# Point mutations in a nanobody designed against TsaE

The nanobody covers a surface of TsaE made largely of loops, some rich in proline, together with a short helical stretch and part of a strand. The target is the tRNA threonylcarbamoyladenosine biosynthesis protein TsaE from Gemmatimonadota, and the binder is a 118-residue VHH.

Target sequence: MIRPLTQAELEAEGVALGRSLPPGTLLTFEGELGAGKTTFIKAIARGLGVAAATSPTYALVHRYRARRGPVFHLDCFRLRAPDEAADLDWEGLLGEGDAILVEWPERAGAWLPQPARRFRLHHLPDADRRGLEIV

Starting binder sequence: QVQLVESGGGLVQAGGSLRLSCAASGFISSFRSIAWFRRAPGKEREFVAAIFLRNGSLFYTDSVKGRFTISRDHAKNTVSLQMNSLRPEDTAVYYCATRLRGGQYDYWGQGTRVTVSA

Numbering is sequential along each chain and follows no antibody scheme. All structures and binding effects are computed rather than measured, and may be mistaken.

In the starting design, binder Phe37, Phe47, Phe52, Phe59 and Tyr105 gather around target Pro22 and Pro23. Binder Arg32 and Asp62 form salt bridges with target Glu91 and Arg67, respectively. Each variant is made from, and compared with, the best design so far, called the reference.

(1) The Y105P variant is predicted to underperform the reference by a wide margin. Tyr105, in CDR3, rests against target Pro22 and hydrogen-bonds to the backbone of target Pro23. The variant cannot be placed reliably on the target. Proline removes the aromatic ring and its hydroxyl and also constrains the backbone, and any of these changes could be responsible.

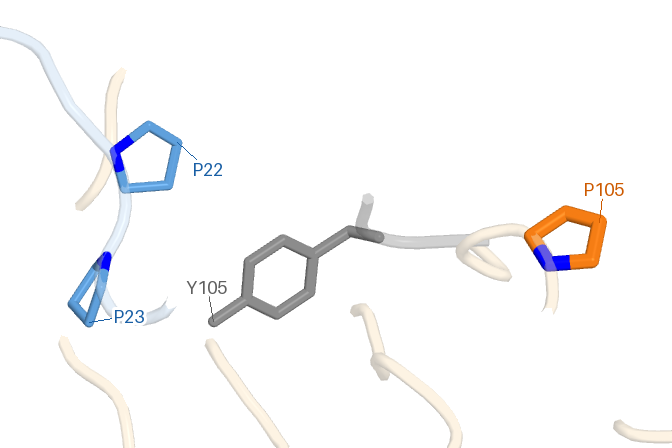
Y105P laid onto the reference pose, with the old side chain gray, the new one orange, and target Pro22 and Pro23 blue. In every panel, a dashed line is a polar contact in that particular model; the text follows the consensus of the predictions, so the two can differ.

(2) Once F52H is made, the binder is expected to grip the target far more loosely. Phe52, in CDR2, lies against target Pro23, Gly95, Glu96 and Gly97. No dependable binding arrangement emerges with histidine, whose smaller, more polar ring probably covers this proline and glycine surface poorly.

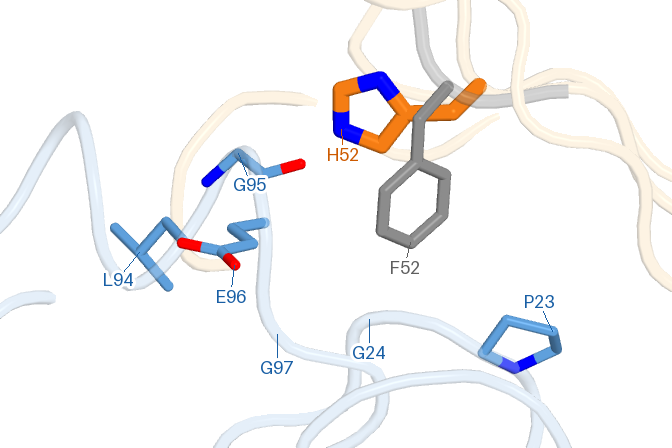
F52H with target Pro23, Gly24 and Leu94 to Gly97.

(3) Variant L53E is modelled as an improved binder and becomes the reference. Neither leucine nor glutamate at this CDR2 position keeps a lasting contact with the target, so direct contacts do not explain the gain. Elsewhere, binder Lys65 no longer sits close to the likewise positive target Arg67, which may relieve some repulsion.

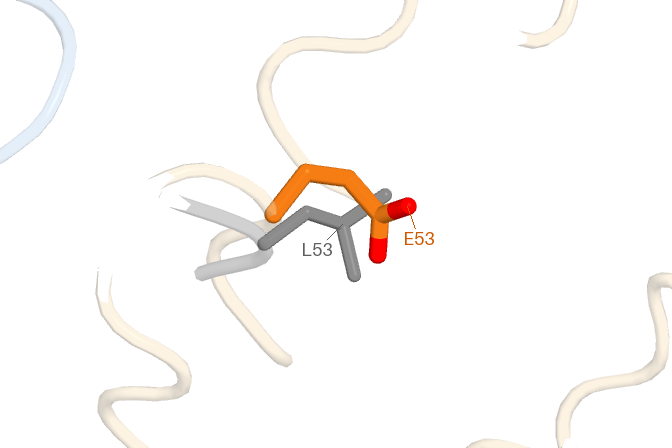
L53E, with no target residue near enough to be drawn.

(4) F52H, now alongside Glu53, seems to diminish predicted affinity sharply. Phe52 in the reference touches target Pro23, Gly95 and Glu96, whereas the histidine variant again has no well-defined bound position. The neighbouring glutamate does not appear to make a polar ring any more acceptable.

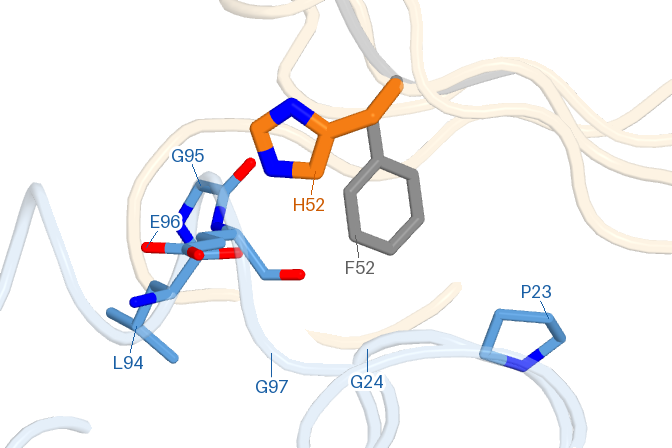
F52H laid onto the reference pose, with target Pro23, Gly24 and Leu94 to Gly97.

(5) For F52Y, predicted affinity is severely compromised. Tyrosine keeps the ring that meets target Pro23, Gly95 and Glu96 and adds only a hydroxyl, yet the geometry of the complex becomes uncertain. Together with the histidine result, this suggests a closely fitted site with little tolerance for polar atoms.

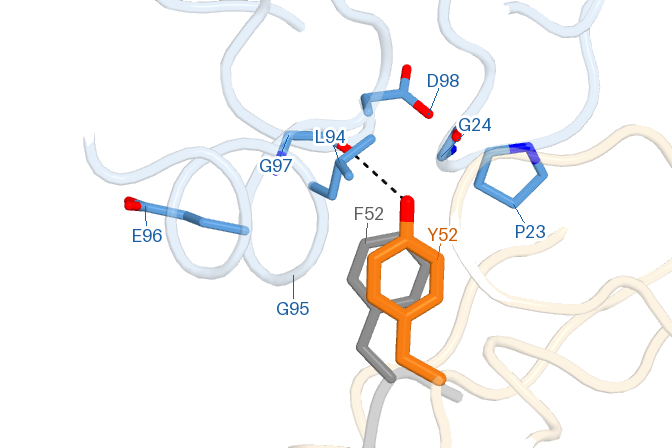
F52Y with target Pro23, Gly24 and Leu94 to Asp98.

(6) The computed binding of Y105L falls far below that of the reference. Leucine is hydrophobic, but it offers neither a flat ring for target Pro22 nor a side-chain hydrogen bond for the backbone of target Pro23, and no trustworthy complex results. Since leucine lacks proline's backbone constraint, loss of the tyrosine itself is the likelier cause in both variants.

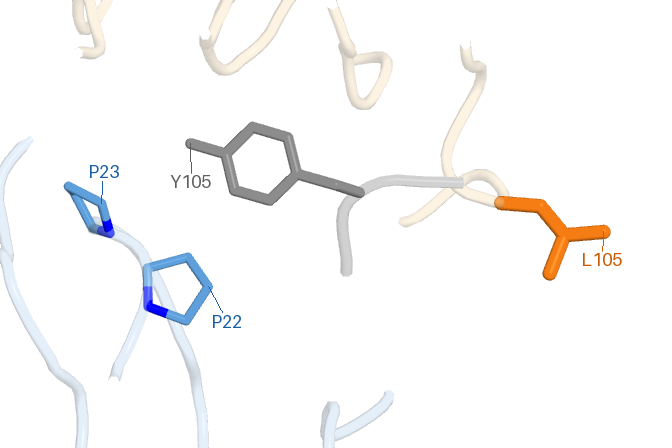
Y105L laid onto the reference pose, with target Pro22 and Pro23.

(7) With G102L, the binder is expected to hold the target about as tightly as the reference does. Gly102, in CDR3, only grazes target Gly24, Leu94 and Gln114, while leucine settles against target Trp90, Glu91 and Leu94. Binder Arg99 gains a hydrogen bond to the backbone of target Gly24, and binder Gln104 gains contact with target Thr25 and a hydrogen bond to the backbone of target Leu26. These additions bring no clear benefit, and the mutation is not kept.

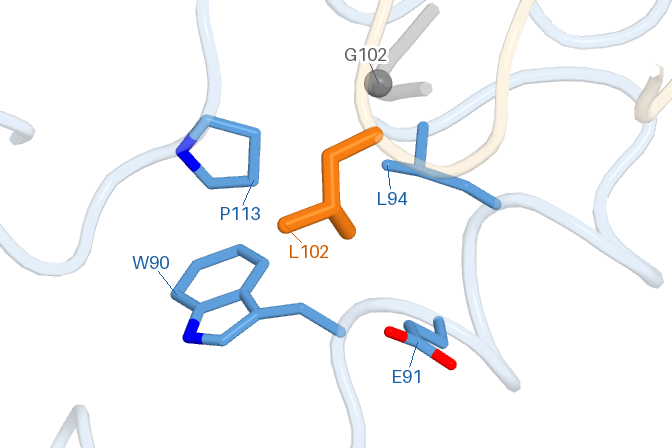
G102L with the reference laid onto the variant's pose, showing target Trp90, Glu91, Leu94 and Pro113.

(8) Variant R54S behaves in the prediction as a badly compromised binder. Arg54, in CDR2, leans on target Gly95, and serine replaces that contact with a hydrogen bond to the same residue's backbone. The bond apparently cannot make up for arginine's reach, or for its positive charge near an acidic stretch of the target.

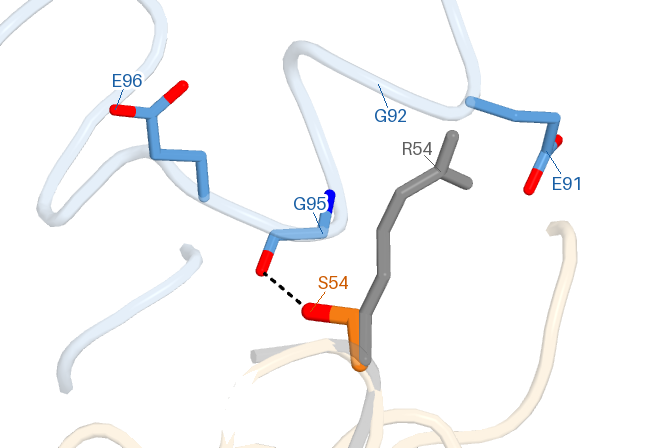
R54S with target Glu91, Gly92, Gly95 and Glu96.

(9) R99N appears to reduce computed affinity greatly. Arg99, in CDR3, lies along target Gly24 and hydrogen-bonds to the backbone of target Leu94. Asparagine keeps only a faint contact with that glycine, and binder Phe52 also loses its contact with target Glu96. The new side chain is probably too short to bridge the two target segments.

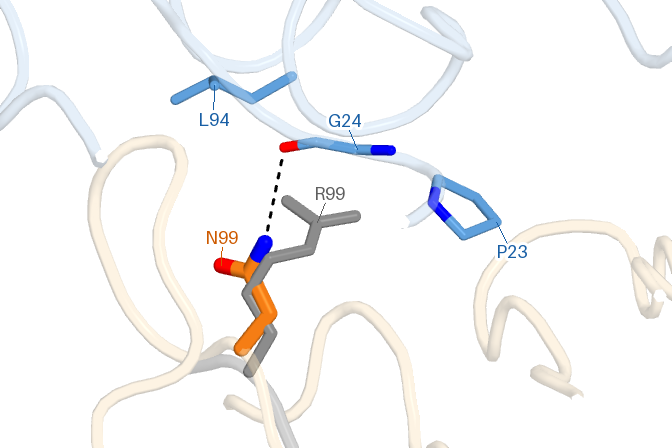
R99N with target Pro23, Gly24 and Leu94.

(10) The predicted affinity of F59L is heavily compromised. Phe59, in CDR2, spans target Pro23, Arg68 and Asp98, while the leucine variant's placement is unresolved. A broad, flat ring plausibly joins these separate loops in a way that a smaller, branched side chain cannot.

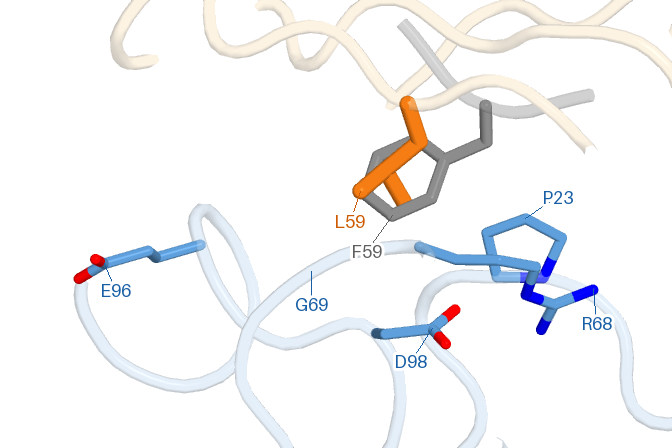
F59L with target Pro23, Arg68, Gly69, Glu96 and Asp98.

(11) In modelled binding, the R54G variant greatly underperforms the reference. Glycine removes the side chain that meets target Gly95, and no convincing bound arrangement is found. Added loop flexibility may contribute, but the similar result with serine points to the loss of arginine's length or charge.

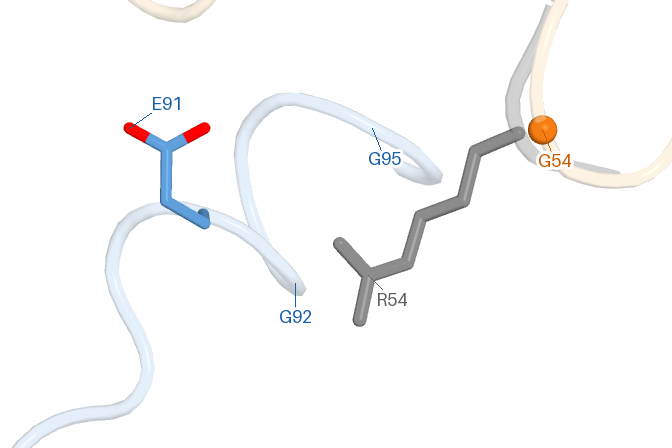
R54G laid onto the reference pose, with target Glu91, Gly92 and Gly95.

(12) Once Q104L is made, the predicted grip on the target is much looser. Gln104, in CDR3, hydrogen-bonds to the backbone of target Pro115 and sits against both that proline and target Ala116. The variant's contacts cannot be assigned with confidence. A wholly nonpolar side chain may be ill suited to the backbone polar groups here.

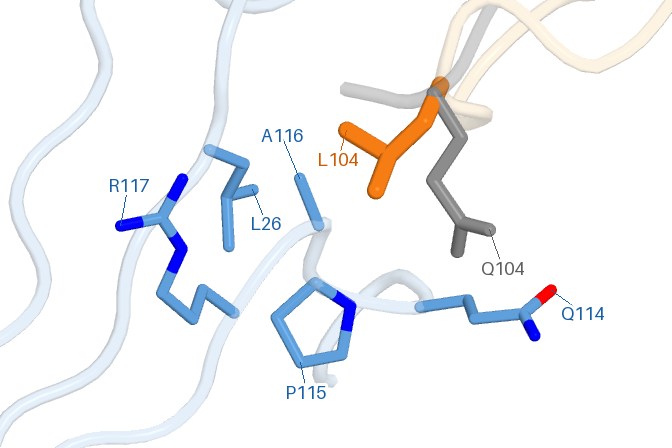
Q104L laid onto the reference pose, with target Leu26 and Gln114 to Arg117.

(13) Variant G103K is modelled as a compromised binder. Gly103, in CDR3, lightly brushes target Gly24, Thr25, Leu26, Gln114 and Ala116, and lysine retains only the marginal contact with Gln114. Binder Arg101 now meets target Glu91, and binder Gln104 bonds to the backbone of target Leu26. The bulky side chain probably shifts the loop into a less favorable position despite these gains.

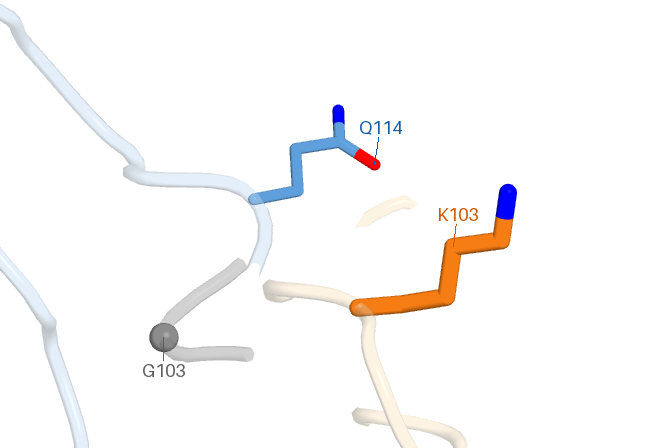
G103K with the reference laid onto the variant's pose, showing target Gln114.

(14) R99Q seems to lower predicted affinity steeply. Arginine's link between target Gly24 and the backbone of target Leu94 gives way to a poorly determined complex. Glutamine is longer than asparagine, but both are neutral and shorter than arginine, suggesting that this position needs the full reach or the charged guanidinium group.

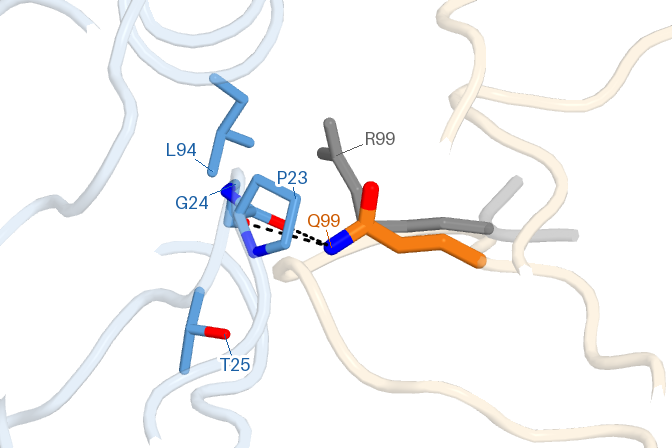
R99Q with target Pro23, Gly24, Thr25 and Leu94.

(15) For R32L, predicted affinity is improved, and the mutation joins L53E in the reference. Arg32, in CDR1, forms a salt bridge with target Glu91 and touches target Leu94. Leucine gives up the salt bridge and keeps the latter contact. A nonpolar partner for the target leucine may be worth more than an ion pair, whose charges must shed water to meet.

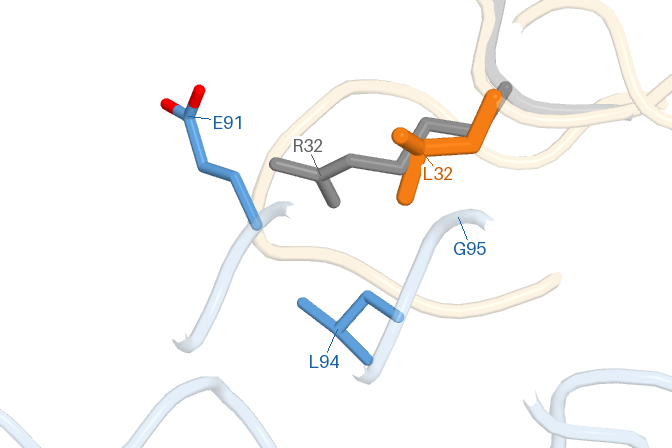
R32L with target Glu91, Leu94 and Gly95.

(16) The Q104T variant outperforms the reference in computed binding and is carried forward. In the current reference, Gln104 bonds to the backbone of target Leu26 and contacts target Ala116. Threonine loses that bond and nestles against target Gln114 and Ala116. Given the result with leucine, a compact side chain that retains some polarity seems to fit best.

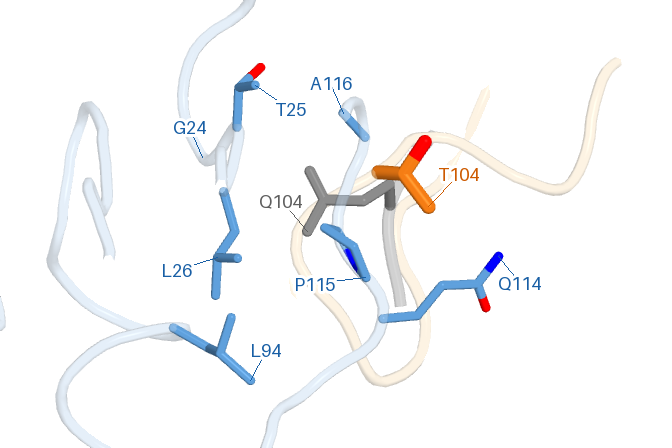
Q104T with target Gly24 to Leu26, Leu94 and Gln114 to Ala116.

(17) With F52Y made in this updated reference, the binder is expected to hold the target far more weakly. Phe52 covers target Pro23, Gly95, Glu96 and Gly97, and the tyrosine variant again lacks a credible bound position. The mutations in CDR1 and CDR3 apparently do nothing to accommodate the hydroxyl.

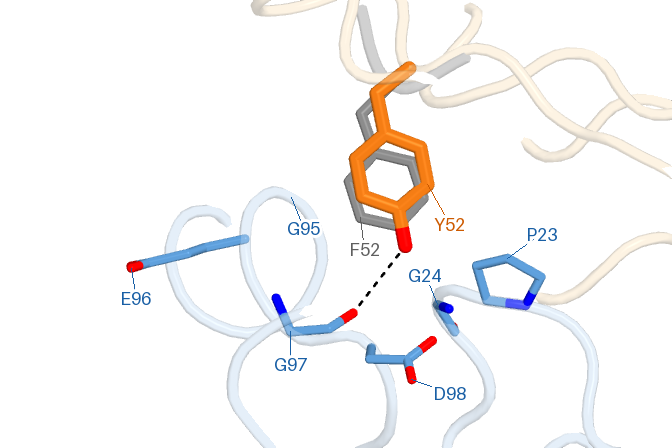
F52Y with target Pro23, Gly24 and Gly95 to Asp98.

(18) Variant D106N is predicted to be roughly equivalent to the reference and is not retained. Asp106, in CDR3, makes only glancing contact with target Gln114, whereas asparagine hydrogen-bonds to it. The new bond may simply replace one with water, leaving little net gain.

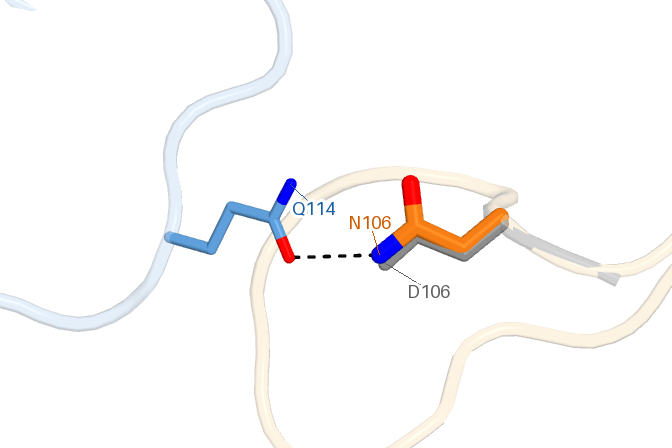
D106N with target Gln114.

The best design overall is R32L/L53E/Q104T. It is predicted to bind far better than the starting design, and its interface is modelled with confidence.

Final binder sequence: QVQLVESGGGLVQAGGSLRLSCAASGFISSFLSIAWFRRAPGKEREFVAAIFERNGSLFYTDSVKGRFTISRDHAKNTVSLQMNSLRPEDTAVYYCATRLRGGTYDYWGQGTRVTVSA

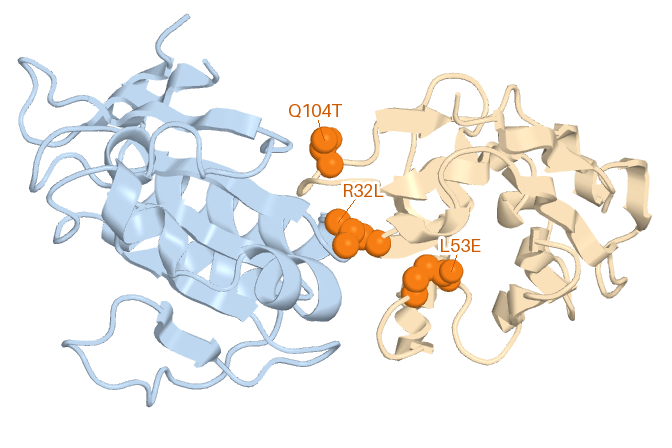
The final complex, with the target pale blue, the binder pale orange and the R32L/L53E/Q104T side chains as orange spheres.

The predictions favor a binder that surrounds target Pro22 and Pro23 with aromatic rings. Binder Phe52, Phe59 and Tyr105 tolerate none of the replacements tried, not even an added hydroxyl at position 52. Framework Phe37 and Phe47 complete this cluster, and binder Asp62 pairs with target Arg67, although none of these three is tested by mutation. Arginine is favored at binder position 99, where it reaches the backbone of target Leu94, and at position 54, which rests against target Glu91 in the final design.

Around this core, the predictions favor leucine at binder position 32 against target Leu94, glutamate over leucine at position 53, and a compact, polar threonine at position 104. Glycine suits binder position 103, whose backbone bonds to those of target Leu26 and Gln114 in the final design. The changes to avoid are smaller or more polar replacements in the aromatic cluster, shorter neutral residues at binder positions 54 and 99, lysine at 103 and leucine at 104. Extra contacts from binder positions 102 and 106 bring no clear gain in predicted affinity.